# Editing an antibody Fv against the ribonuclease VapC32

This site on VapC32, a probable ribonuclease from Pseudomonadota, mixes charged side chains and exposed loop backbone with aromatic and aliphatic surface. A binder has to cover the nonpolar parts without leaving buried polar groups short of partners.

Target sequence: MMLVDSAIWIDHFDGRNTSLQPLLEQDGVLTHPLVITEIALGNLPQRDSTLQILQNLPHIEEASHAEALALLHSQRLDGSGIGCVDLHLLCAVKRRPGTRLWTRDRKLNKAATAMGLAGHPAAA

Starting Fv: VH: QVQLQQSGAEVMKPGASVKISCKGTGYDFDMGSMEWVKQRPGHGLERIGEIDLLWDVTNYNEKFRGKATFTADKSSKTAYMQLSSLTSEDSAVYYCARGADDNPAMSYWGQGTSVTVSS VL: DVLMTQTPLSLPVSLGDQASISCRSSQSPVDFLIIPYVEWYLQKPGQSPKLLIYKNSNRASGVPDRFSGSGSGTDFTLKISRVEAEDLGVYYCFQYYLGKGTFGGGTKLEIK

Modelled complex:
């Protein structure tokens, strides 16, 4: 299963993503409350139904703030340029074996790759 | 400043293959997609497809599946399009193009590469 | 693939006129959670295309406010409120949908 970040969702809404739709049809998508919140802060197509559908997708188990701070320290992510949401997504994915983070943000992807957590549904 | 510099004009025989390069500078090359566009003389623009430079994932418009092949060399910041089994229908100007960081619409275009297929 | 039908093919104008270009998509916007936005491009003679409008109505950086895009569903319009000489060239609409992208056939904006 794949945790999908907000930028990938936005690309999908804009018709610019090709791989999310097949992954959704295979029940391969996990979401996160912070990803839903980031999406909700933007402009959405059919806002109420979109948010309801996102909220009904399977959720990855959230890490605590303490767990996220511990990951920040242990992986030396200070000054890496990732944000608070990014840190929580990394932490959540790290806690769940077999799950990867799909992002197009360079700094988040670099951190996820270094931890062996980055993925893409069409990549080998 | 974002710049896309394409390789020079090519004159090819029918049945040959050609490889066009597009070197990107002034941005993070590995992030985002490179688009490829065809324009035949007297015709409009025709999108060929794209390569996602982060993951090397390709998407081709159906007409060009099997005709065009996209690759990239991240160390040289260069995207490539190979056209196979050339015919007179492949005689055109070919553009590379890409979006900005926050906008996938094609904000930046190469200067174009002319390919002429003649017997 | 999506078909983009663009009209007119040629649009002769006088400088200072309003111009209007139409684009119709064969794509229905009924797919799950997707808005099939339209982009508009201008190609001047001897030049590469230039992005004018994205997401139906947003002007790209450096595009004058005399350019406006509108539309939804399958019908989209580009308007130029006062045509200037630098606006002459061929206009293309474009739609990207599920990995496929299609340009309209083009509209040549030229002096009467």
């Amino acid at each position: 299963m794949m945790l999908v970040d907000s930028a990938i969702w936005i690309d999908h809404f804009d018709g610019r993503n090709t791989s999310l739709q097949p992954l959704l049809e295979q029940d391969g998508v996990l979401t996160h409350p912070l990803v839903i919140t980031e999406i909700a802060l933007g402009n959405l197509p059919q806002r109420d139904s979109t948010l309801q559908i996102l909220q009904n997708l399977p959720h990855i188990e959230e890490a605590s703030h303490a767990e996220a701070l511990a990951l920040l320290h242990s992986q030396r992510l200070d000054g890496s340029g990732i944000g608070c949401v990014d840190l929580h997504l990394l932490c959540a994915v790290k806690r769940r074996p077999g799950t990867r983070l799909w992002t197009r943000d360079r700094k988040l992807n670099k951190a996820a790759t270094a931890m062996g957590l980055a993925g893409h549904p069409a990549a080998a | 400043q974002v710049q896309l510099q394409q390789s020079g004009a090519e004159v090819m025989k029918p049945g040959a293959s050609v490889k066009i390069s597009c070197k990107g500078t002034g941005y993070d090359f590995d992030m985002g997609s490179m688009e490829w566009v065809k324009q035949r003389p007297g015709h409009g623009l025709e999108r060929i497809g794209e390569i996602d430079l982060l993951w090397d994932v390709t998407n081709y418009n159906e007409k060009f599946r099997g005709k065009a092949t996209f690759t990239a060399d991240k160390s040289s910041k260069t995207a490539y399009m190979q056209l196979s089994s050339l015919t007179s229908e492949d005689s055109a100007v070919y553009y590379c193009a890409r979006g900005a960081d926050d906008n996938p619409a094609m904000s930046y275009w190469g200067q174009g590469t002319s390919v002429t297929v003649s017997s | 693939d999506v078909l983009m039908t663009q009209t007119p093919l040629s649009l002769p104008v006088s400088l200072g006129d309003q111009a209007s270009i139409s684009c119709r998509s064969s794509q229905s916007p009924v797919d799950f959670l997707i808005i099939p936005y339209v982009e508009w491009y201008l190609q001047k003679p001897g030049q590469s295309p230039k992005l004018l409008i994205y997401k139906n109505s947003n002007r790209a950086s450096g595009v004058p406010d005399r350019f406006s895009g509108s539309g939804s569903g399958t019908d989209f319009t580009l308007k130029i409120s006062r045509v200037e000489a630098e606006d002459l060239g061929v206009y293309y609409c474009f739609q990207y949908y599920l990995g496929k992208g299609t340009f309209g056939g083009g509209t040549k904006l030229e002096i009467k």

Numbering runs sequentially along each chain, with no antibody scheme. Binder residues are marked heavy or light, and unmarked residues are the target's. Nothing here is measured in a lab: structures and outcomes alike are computed. Each trial modifies the incumbent, the best design so far.

## Trial 1: light L33V and light I35H

Light L33 rests against the target's F13, T50 and I53, while light I35 touches P45 and shares a backbone hydrogen bond with F13. In silico, making them valine and histidine should leave affinity about the same, so the incumbent stays.

Valine loses I53, histidine keeps the old contacts, and heavy P104 gains a backbone hydrogen bond to R16. These small changes may offset one another.

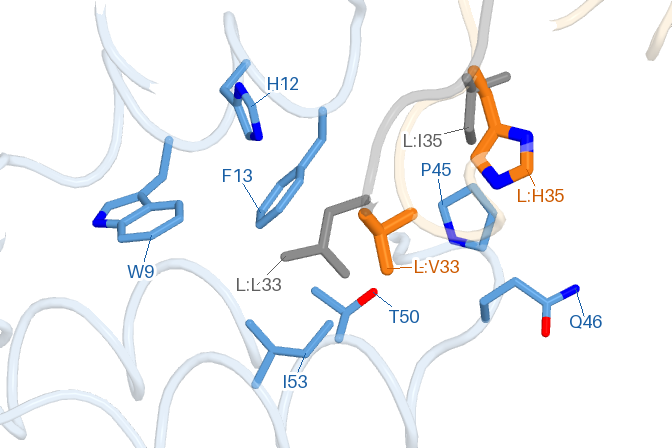
Light L33V and light I35H near F13, P45, T50 and I53, with old side chains gray, new ones orange and target residues blue. Throughout, dashed lines are the polar contacts of just the one model drawn; the discussion ignores those that don't recur across predictions.

## Trial 2: heavy M31F and light I34L

Heavy M31 lies against R106, and light I34 against H12. Placed in the incumbent, phenylalanine and leucine seem unfavorable to predicted binding, and both are dropped.

The complex cannot be modelled reliably. A rigid ring or relocated branch might fit poorly, but there are no contacts to check.

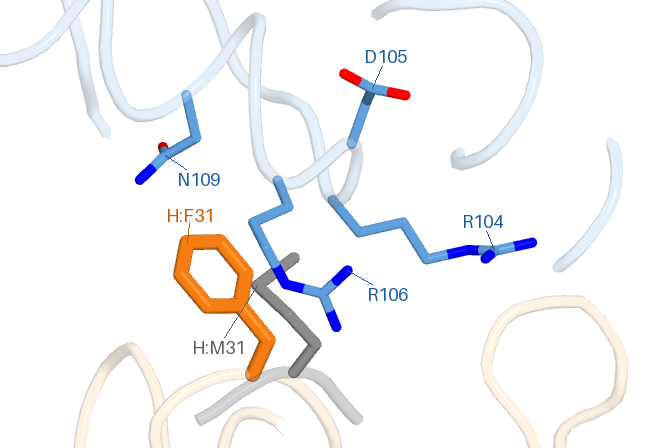
Heavy M31F beside the target's R104, R106 and N109.

## Trial 3: heavy D30S and light Y37R

Heavy D30 has no consistent partner, and light Y37 leans on D14. With serine and arginine there, the modelled complex seems more loosely bound, so the incumbent stands.

No dependable pose emerges to explain this. Offering a positive charge to a nearby aspartate is evidently no guarantee of a gain.

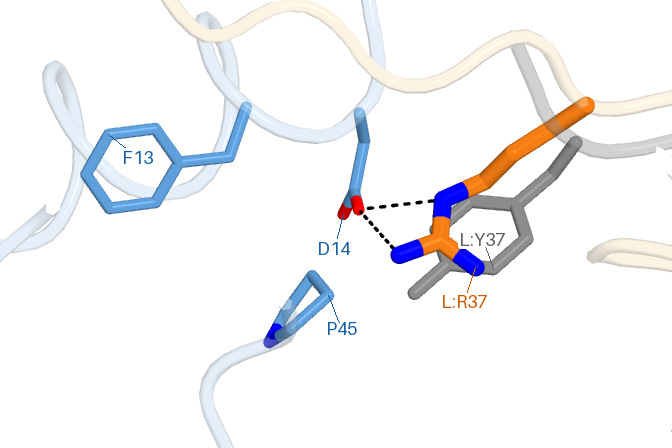
Light Y37R near the target's F13, D14 and P45.

## Trial 4: heavy M31K and light G99H

Lysine replaces heavy M31 against R106, and histidine replaces light G99, which only grazes T18. The predicted consequence for complex formation is a large loss, and neither edit is kept.

The new geometry is uncertain. Lysine could repel R106, or the light-chain loop could need glycine's small size and backbone freedom.

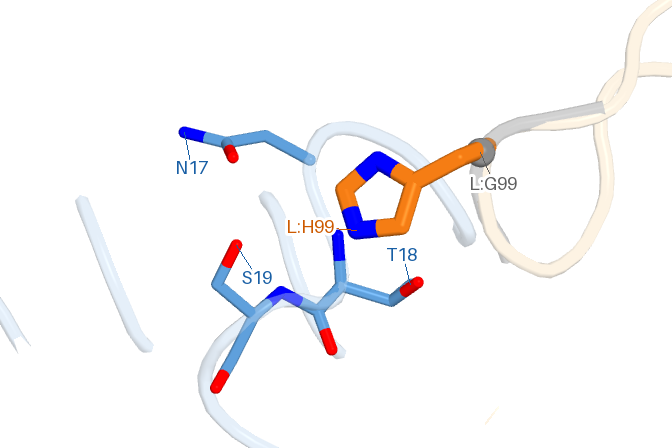
Light G99H alongside the target's N17, T18 and S19.

## Trial 5: heavy L54F and light I35F

Heavy L54 touches N109, while light I35 meets P45 and the backbone of F13. In this binder, phenylalanine at both positions is predicted to boost binding, and the pair joins the incumbent.

Heavy F54 spans R104, R106 and N109. Light F35 keeps the backbone bond and covers F13, P45 and Q46. Broader coverage probably outweighs the packing lost by heavy D28 at R106 and heavy W55 at A118 and G119, though neither ring can be credited alone.

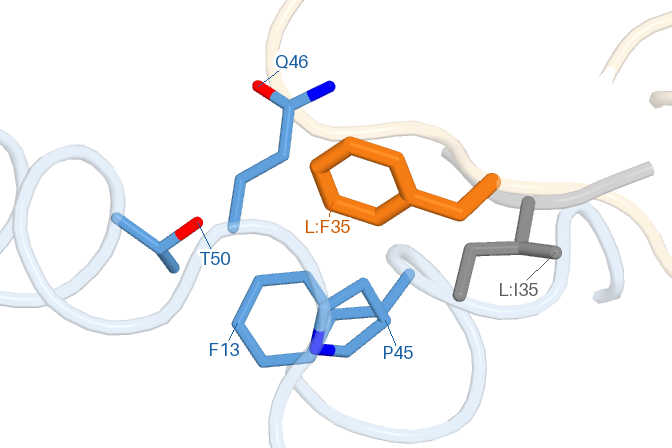
Light I35F among the target's F13, P45, Q46 and T50.

## Trial 6: heavy F54L and light F32Q

Heavy F54 covers R104, R106 and N109. Light F32 touches L24 and I53, and its backbone bonds to H12. In silico, leucine and glutamine at these positions should lower affinity, so both are discarded.

Leucine reaches only N109 and glutamine only I53, although heavy W55 and heavy V57 recover neighboring contacts. Uncovering the arginines is a plausible cost, but glutamine may contribute too.

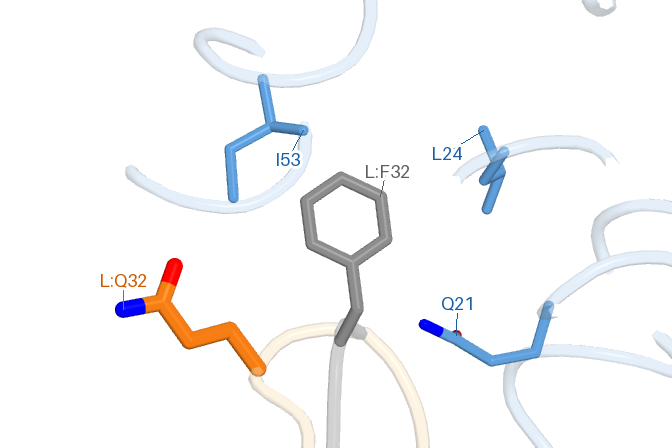
Light F32Q near the target's Q21, L24 and I53.

## Trial 7: light F32S and light L33A

These edits shrink adjacent residues that together cover F13, L24, T50 and I53. In the incumbent, they seem strongly unfavorable to predicted binding and are not kept.

The binder can no longer be placed with confidence. Trimming both side chains at once may leave too little nonpolar surface facing I53.

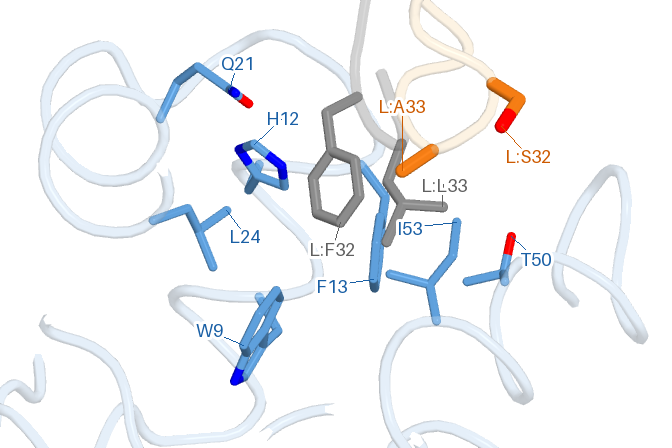
Light F32S and light L33A by the target's F13, L24, T50 and I53.

## Trial 8: heavy N59V and heavy P104A

Heavy N59 brushes T18, and heavy P104 sits against R16. With valine and alanine, the modelled complex seems about as tightly bound, leaving the incumbent unchanged.

Both replacements reproduce the old contacts, which suggests that neither the amide nor the proline ring is essential in this background.

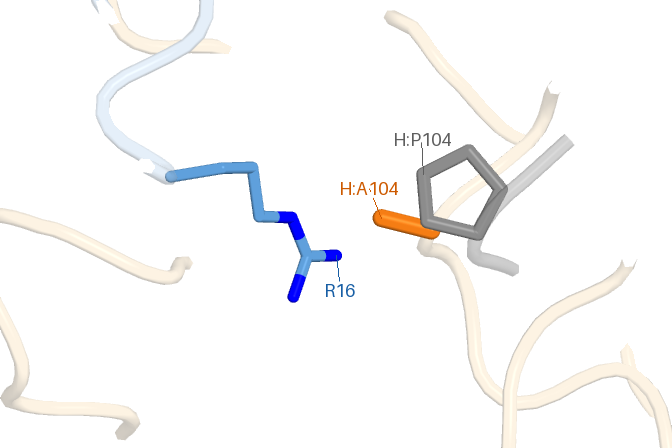
Heavy P104A next to the target's R16.

## Trial 9: light L33F and light L98F

Light L33 contacts F13, T50 and I53, while light L98 bonds backbone to backbone with G15. For complex formation, the computed result of making both phenylalanine is a large loss, so the leucines stay.

There is no trustworthy pose to inspect. Either ring might crowd its surroundings and displace a loop.

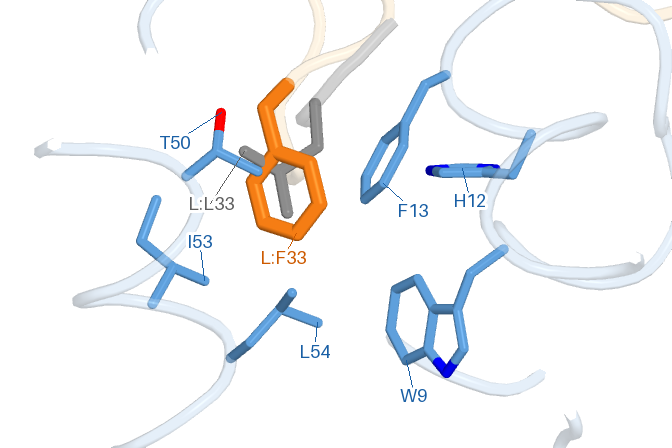
Light L33F near the target's W9, F13, T50 and I53.

## Trial 10: heavy G32K and heavy W55F

Heavy G32 makes no lasting target contact, and heavy W55 rests on H120. In this binder, lysine and phenylalanine are expected to boost binding greatly, and both are carried forward.

Heavy F55 reaches W102 and R104 as well as H120, while the lysine finds no steady partner. Heavy D52 gains a salt bridge to R104, and light F32 reaches L57. Some light-chain contacts lapse, including the bridge from light K55 to D14. The smaller ring probably seats better, though an indirect effect of lysine cannot be excluded.

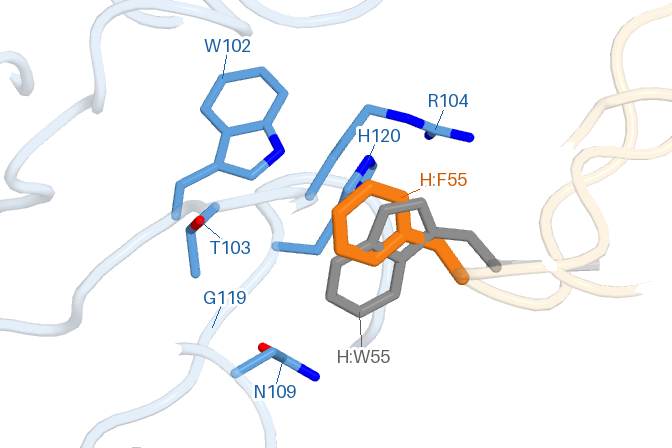
Heavy W55F among the target's W102, R104 and H120.

## Trial 11: light F32G and light Y96M

Light F32 now touches L24, I53 and L57 and bonds through its backbone to H12. Light Y96 lies along R16. In silico, glycine and methionine should raise affinity, making this the new incumbent.

The glycine backbone bonds to T50, methionine retains R16, and heavy N59 gains a hydrogen bond to T18. Light L33 loses F13, T50 and L54. With so much packing gone, the contacts do not readily explain the gain. Glycine may let the loop settle with less strain.

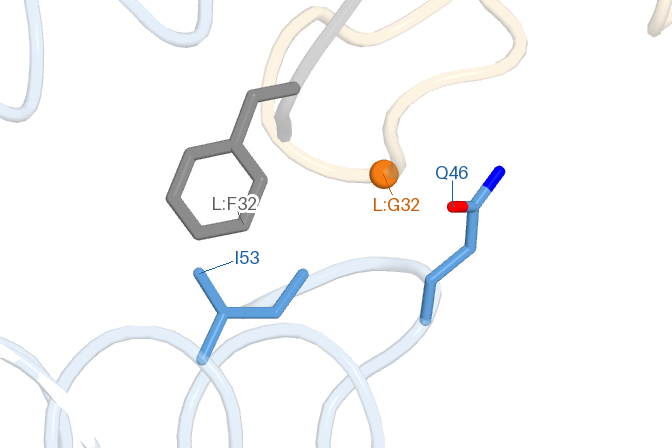
Light F32G near the target's Q46 and I53, with the old binder laid onto the new pose.

## Trial 12: heavy D28Q and light L98Y

Heavy D28 forms a salt bridge with R106. Light L98 touches Q21 and bonds to the G15 backbone. Glutamine and tyrosine seem unfavorable to the incumbent's predicted binding and are dropped.

Glutamine only skims R106, which pairs with heavy D30 instead. Tyrosine keeps the old contacts and adds H12. The substitute bridge may be poorer, or the ring may be awkward, as the earlier trial containing light L98F also hints.

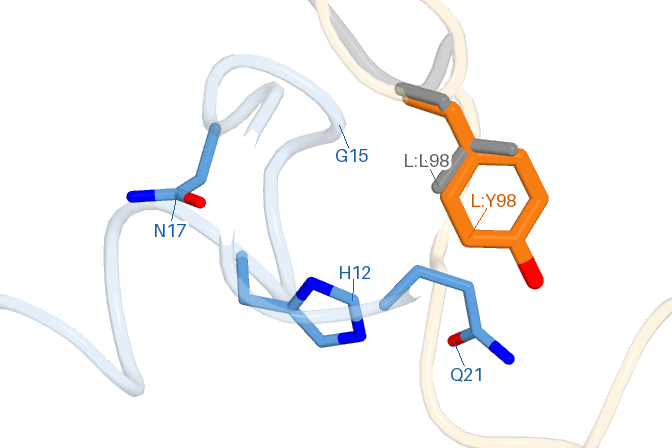
Light L98Y beside the target's H12, G15 and Q21.

## Trial 13: heavy F55Q and light F35M

Heavy F55 nestles among I8, W102, R104 and H120, and light F35 lies on F13 and P45. With glutamine and methionine, the modelled complex seems far more loosely bound, so both rings stay.

Glutamine hydrogen-bonds to W102 and H120 but loses I8 and R104. Methionine keeps the F13 backbone bond and extends to Q46 and T50. Heavy V57 loses A122, and heavy N59 its bond to T18. Flexible chains probably substitute poorly for flat nonpolar faces at one or both positions.

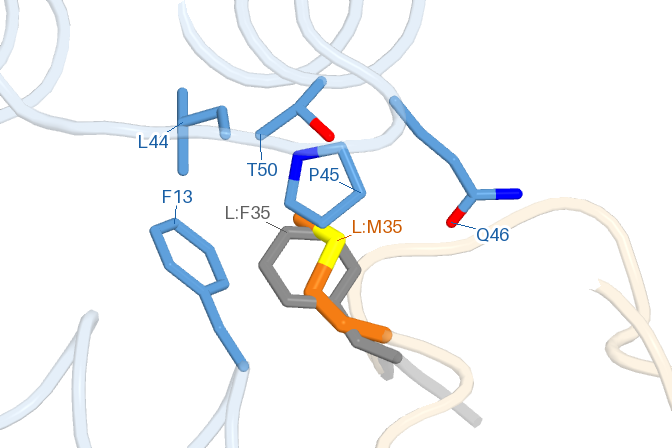
Light F35M near the target's F13, P45, Q46 and T50.

## Trial 14: heavy F54Y and light F35L

Tyrosine replaces heavy F54 over R104, R106 and N109, and leucine replaces light F35 at F13 and P45. The predicted effect on complex formation is a large loss, and the incumbent holds.

Tyrosine hydrogen-bonds to N109 but leaves R106, and heavy V57 loses A122. Leucine keeps the old contacts and adds Q46. The hydroxyl may pull its ring out of position, or leucine may fill its site less well.

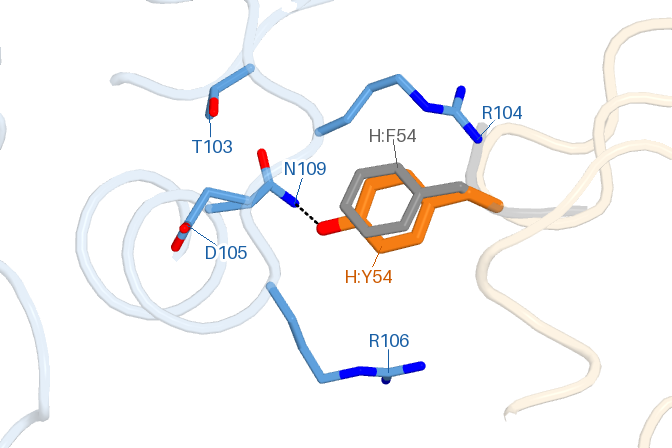
Heavy F54Y by the target's R104, R106 and N109.

## Trial 15: light E39R and light G99K

Light E39 forms a salt bridge with R16, and light G99 bonds backbone to backbone with G15. In this binder, arginine and lysine are predicted to reduce binding sharply, and neither is kept.

The pose shifts, leaving arginine scarcely touching G15 and lysine against P22. Light L98 also loses its G15 bond, and heavy N59 leaves T18. Repulsion from R16 is a likely cause, and replacing glycine may distort the loop as well.

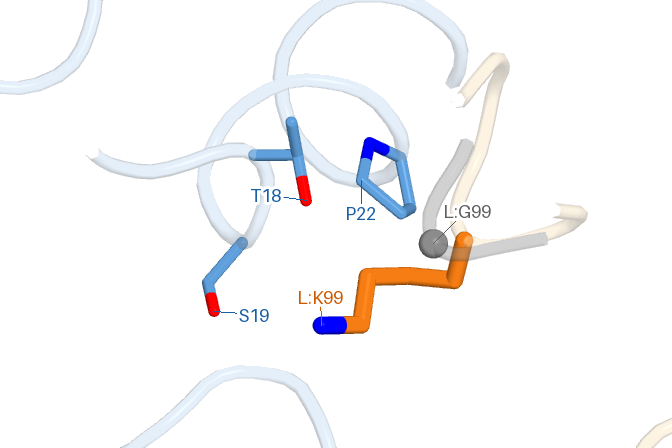
Light G99K near the target's T18, S19 and P22, with the old binder laid onto the new pose.

## The resulting design and what this target wants

The best design overall comes from trial 11: VH: QVQLQQSGAEVMKPGASVKISCKGTGYDFDMKSMEWVKQRPGHGLERIGEIDLFFDVTNYNEKFRGKATFTADKSSKTAYMQLSSLTSEDSAVYYCARGADDNPAMSYWGQGTSVTVSS VL: DVLMTQTPLSLPVSLGDQASISCRSSQSPVDGLIFPYVEWYLQKPGQSPKLLIYKNSNRASGVPDRFSGSGSGTDFTLKISRVEAEDLGVYYCFQMYLGKGTFGGGTKLEIK

It carries heavy G32K, L54F and W55F, plus light F32G, I35F and Y96M. Its interface is confidently modelled, and its predicted binding is far better than that of the starting Fv.

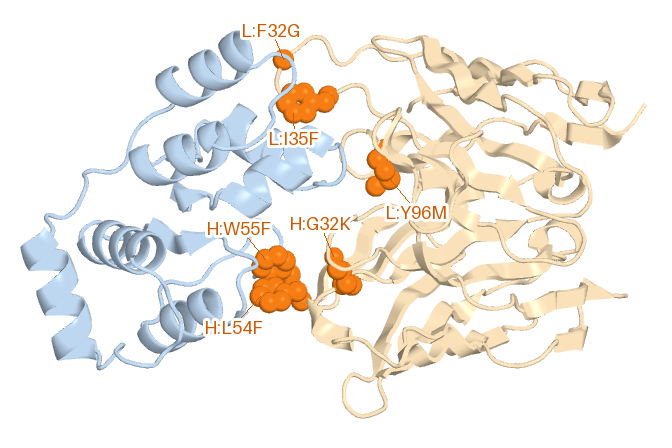
The final complex, with the target pale blue, the binder pale orange and side chains that differ from the start as orange spheres.

Because every edit comes paired, preferences at single positions are inferences. The predictions favor phenylalanine at heavy 54 across R104, R106 and N109, at heavy 55 among I8, W102 and H120, and at light 35 over F13 and P45. They favor acids facing the target's arginines: heavy D28 at R106, heavy D52 at R104, and heavy E35 and light E39 at R16. They also favor light-chain backbone bonds to F13, G15 and T50, with glycine at light 32 and 99 and medium aliphatic side chains at light 33 and 98.

The same predictions argue against polar replacements at heavy 54 and 55, positive charge facing R16 or R106, rings at light 33 and 98, and shrinking light 32 and 33 together.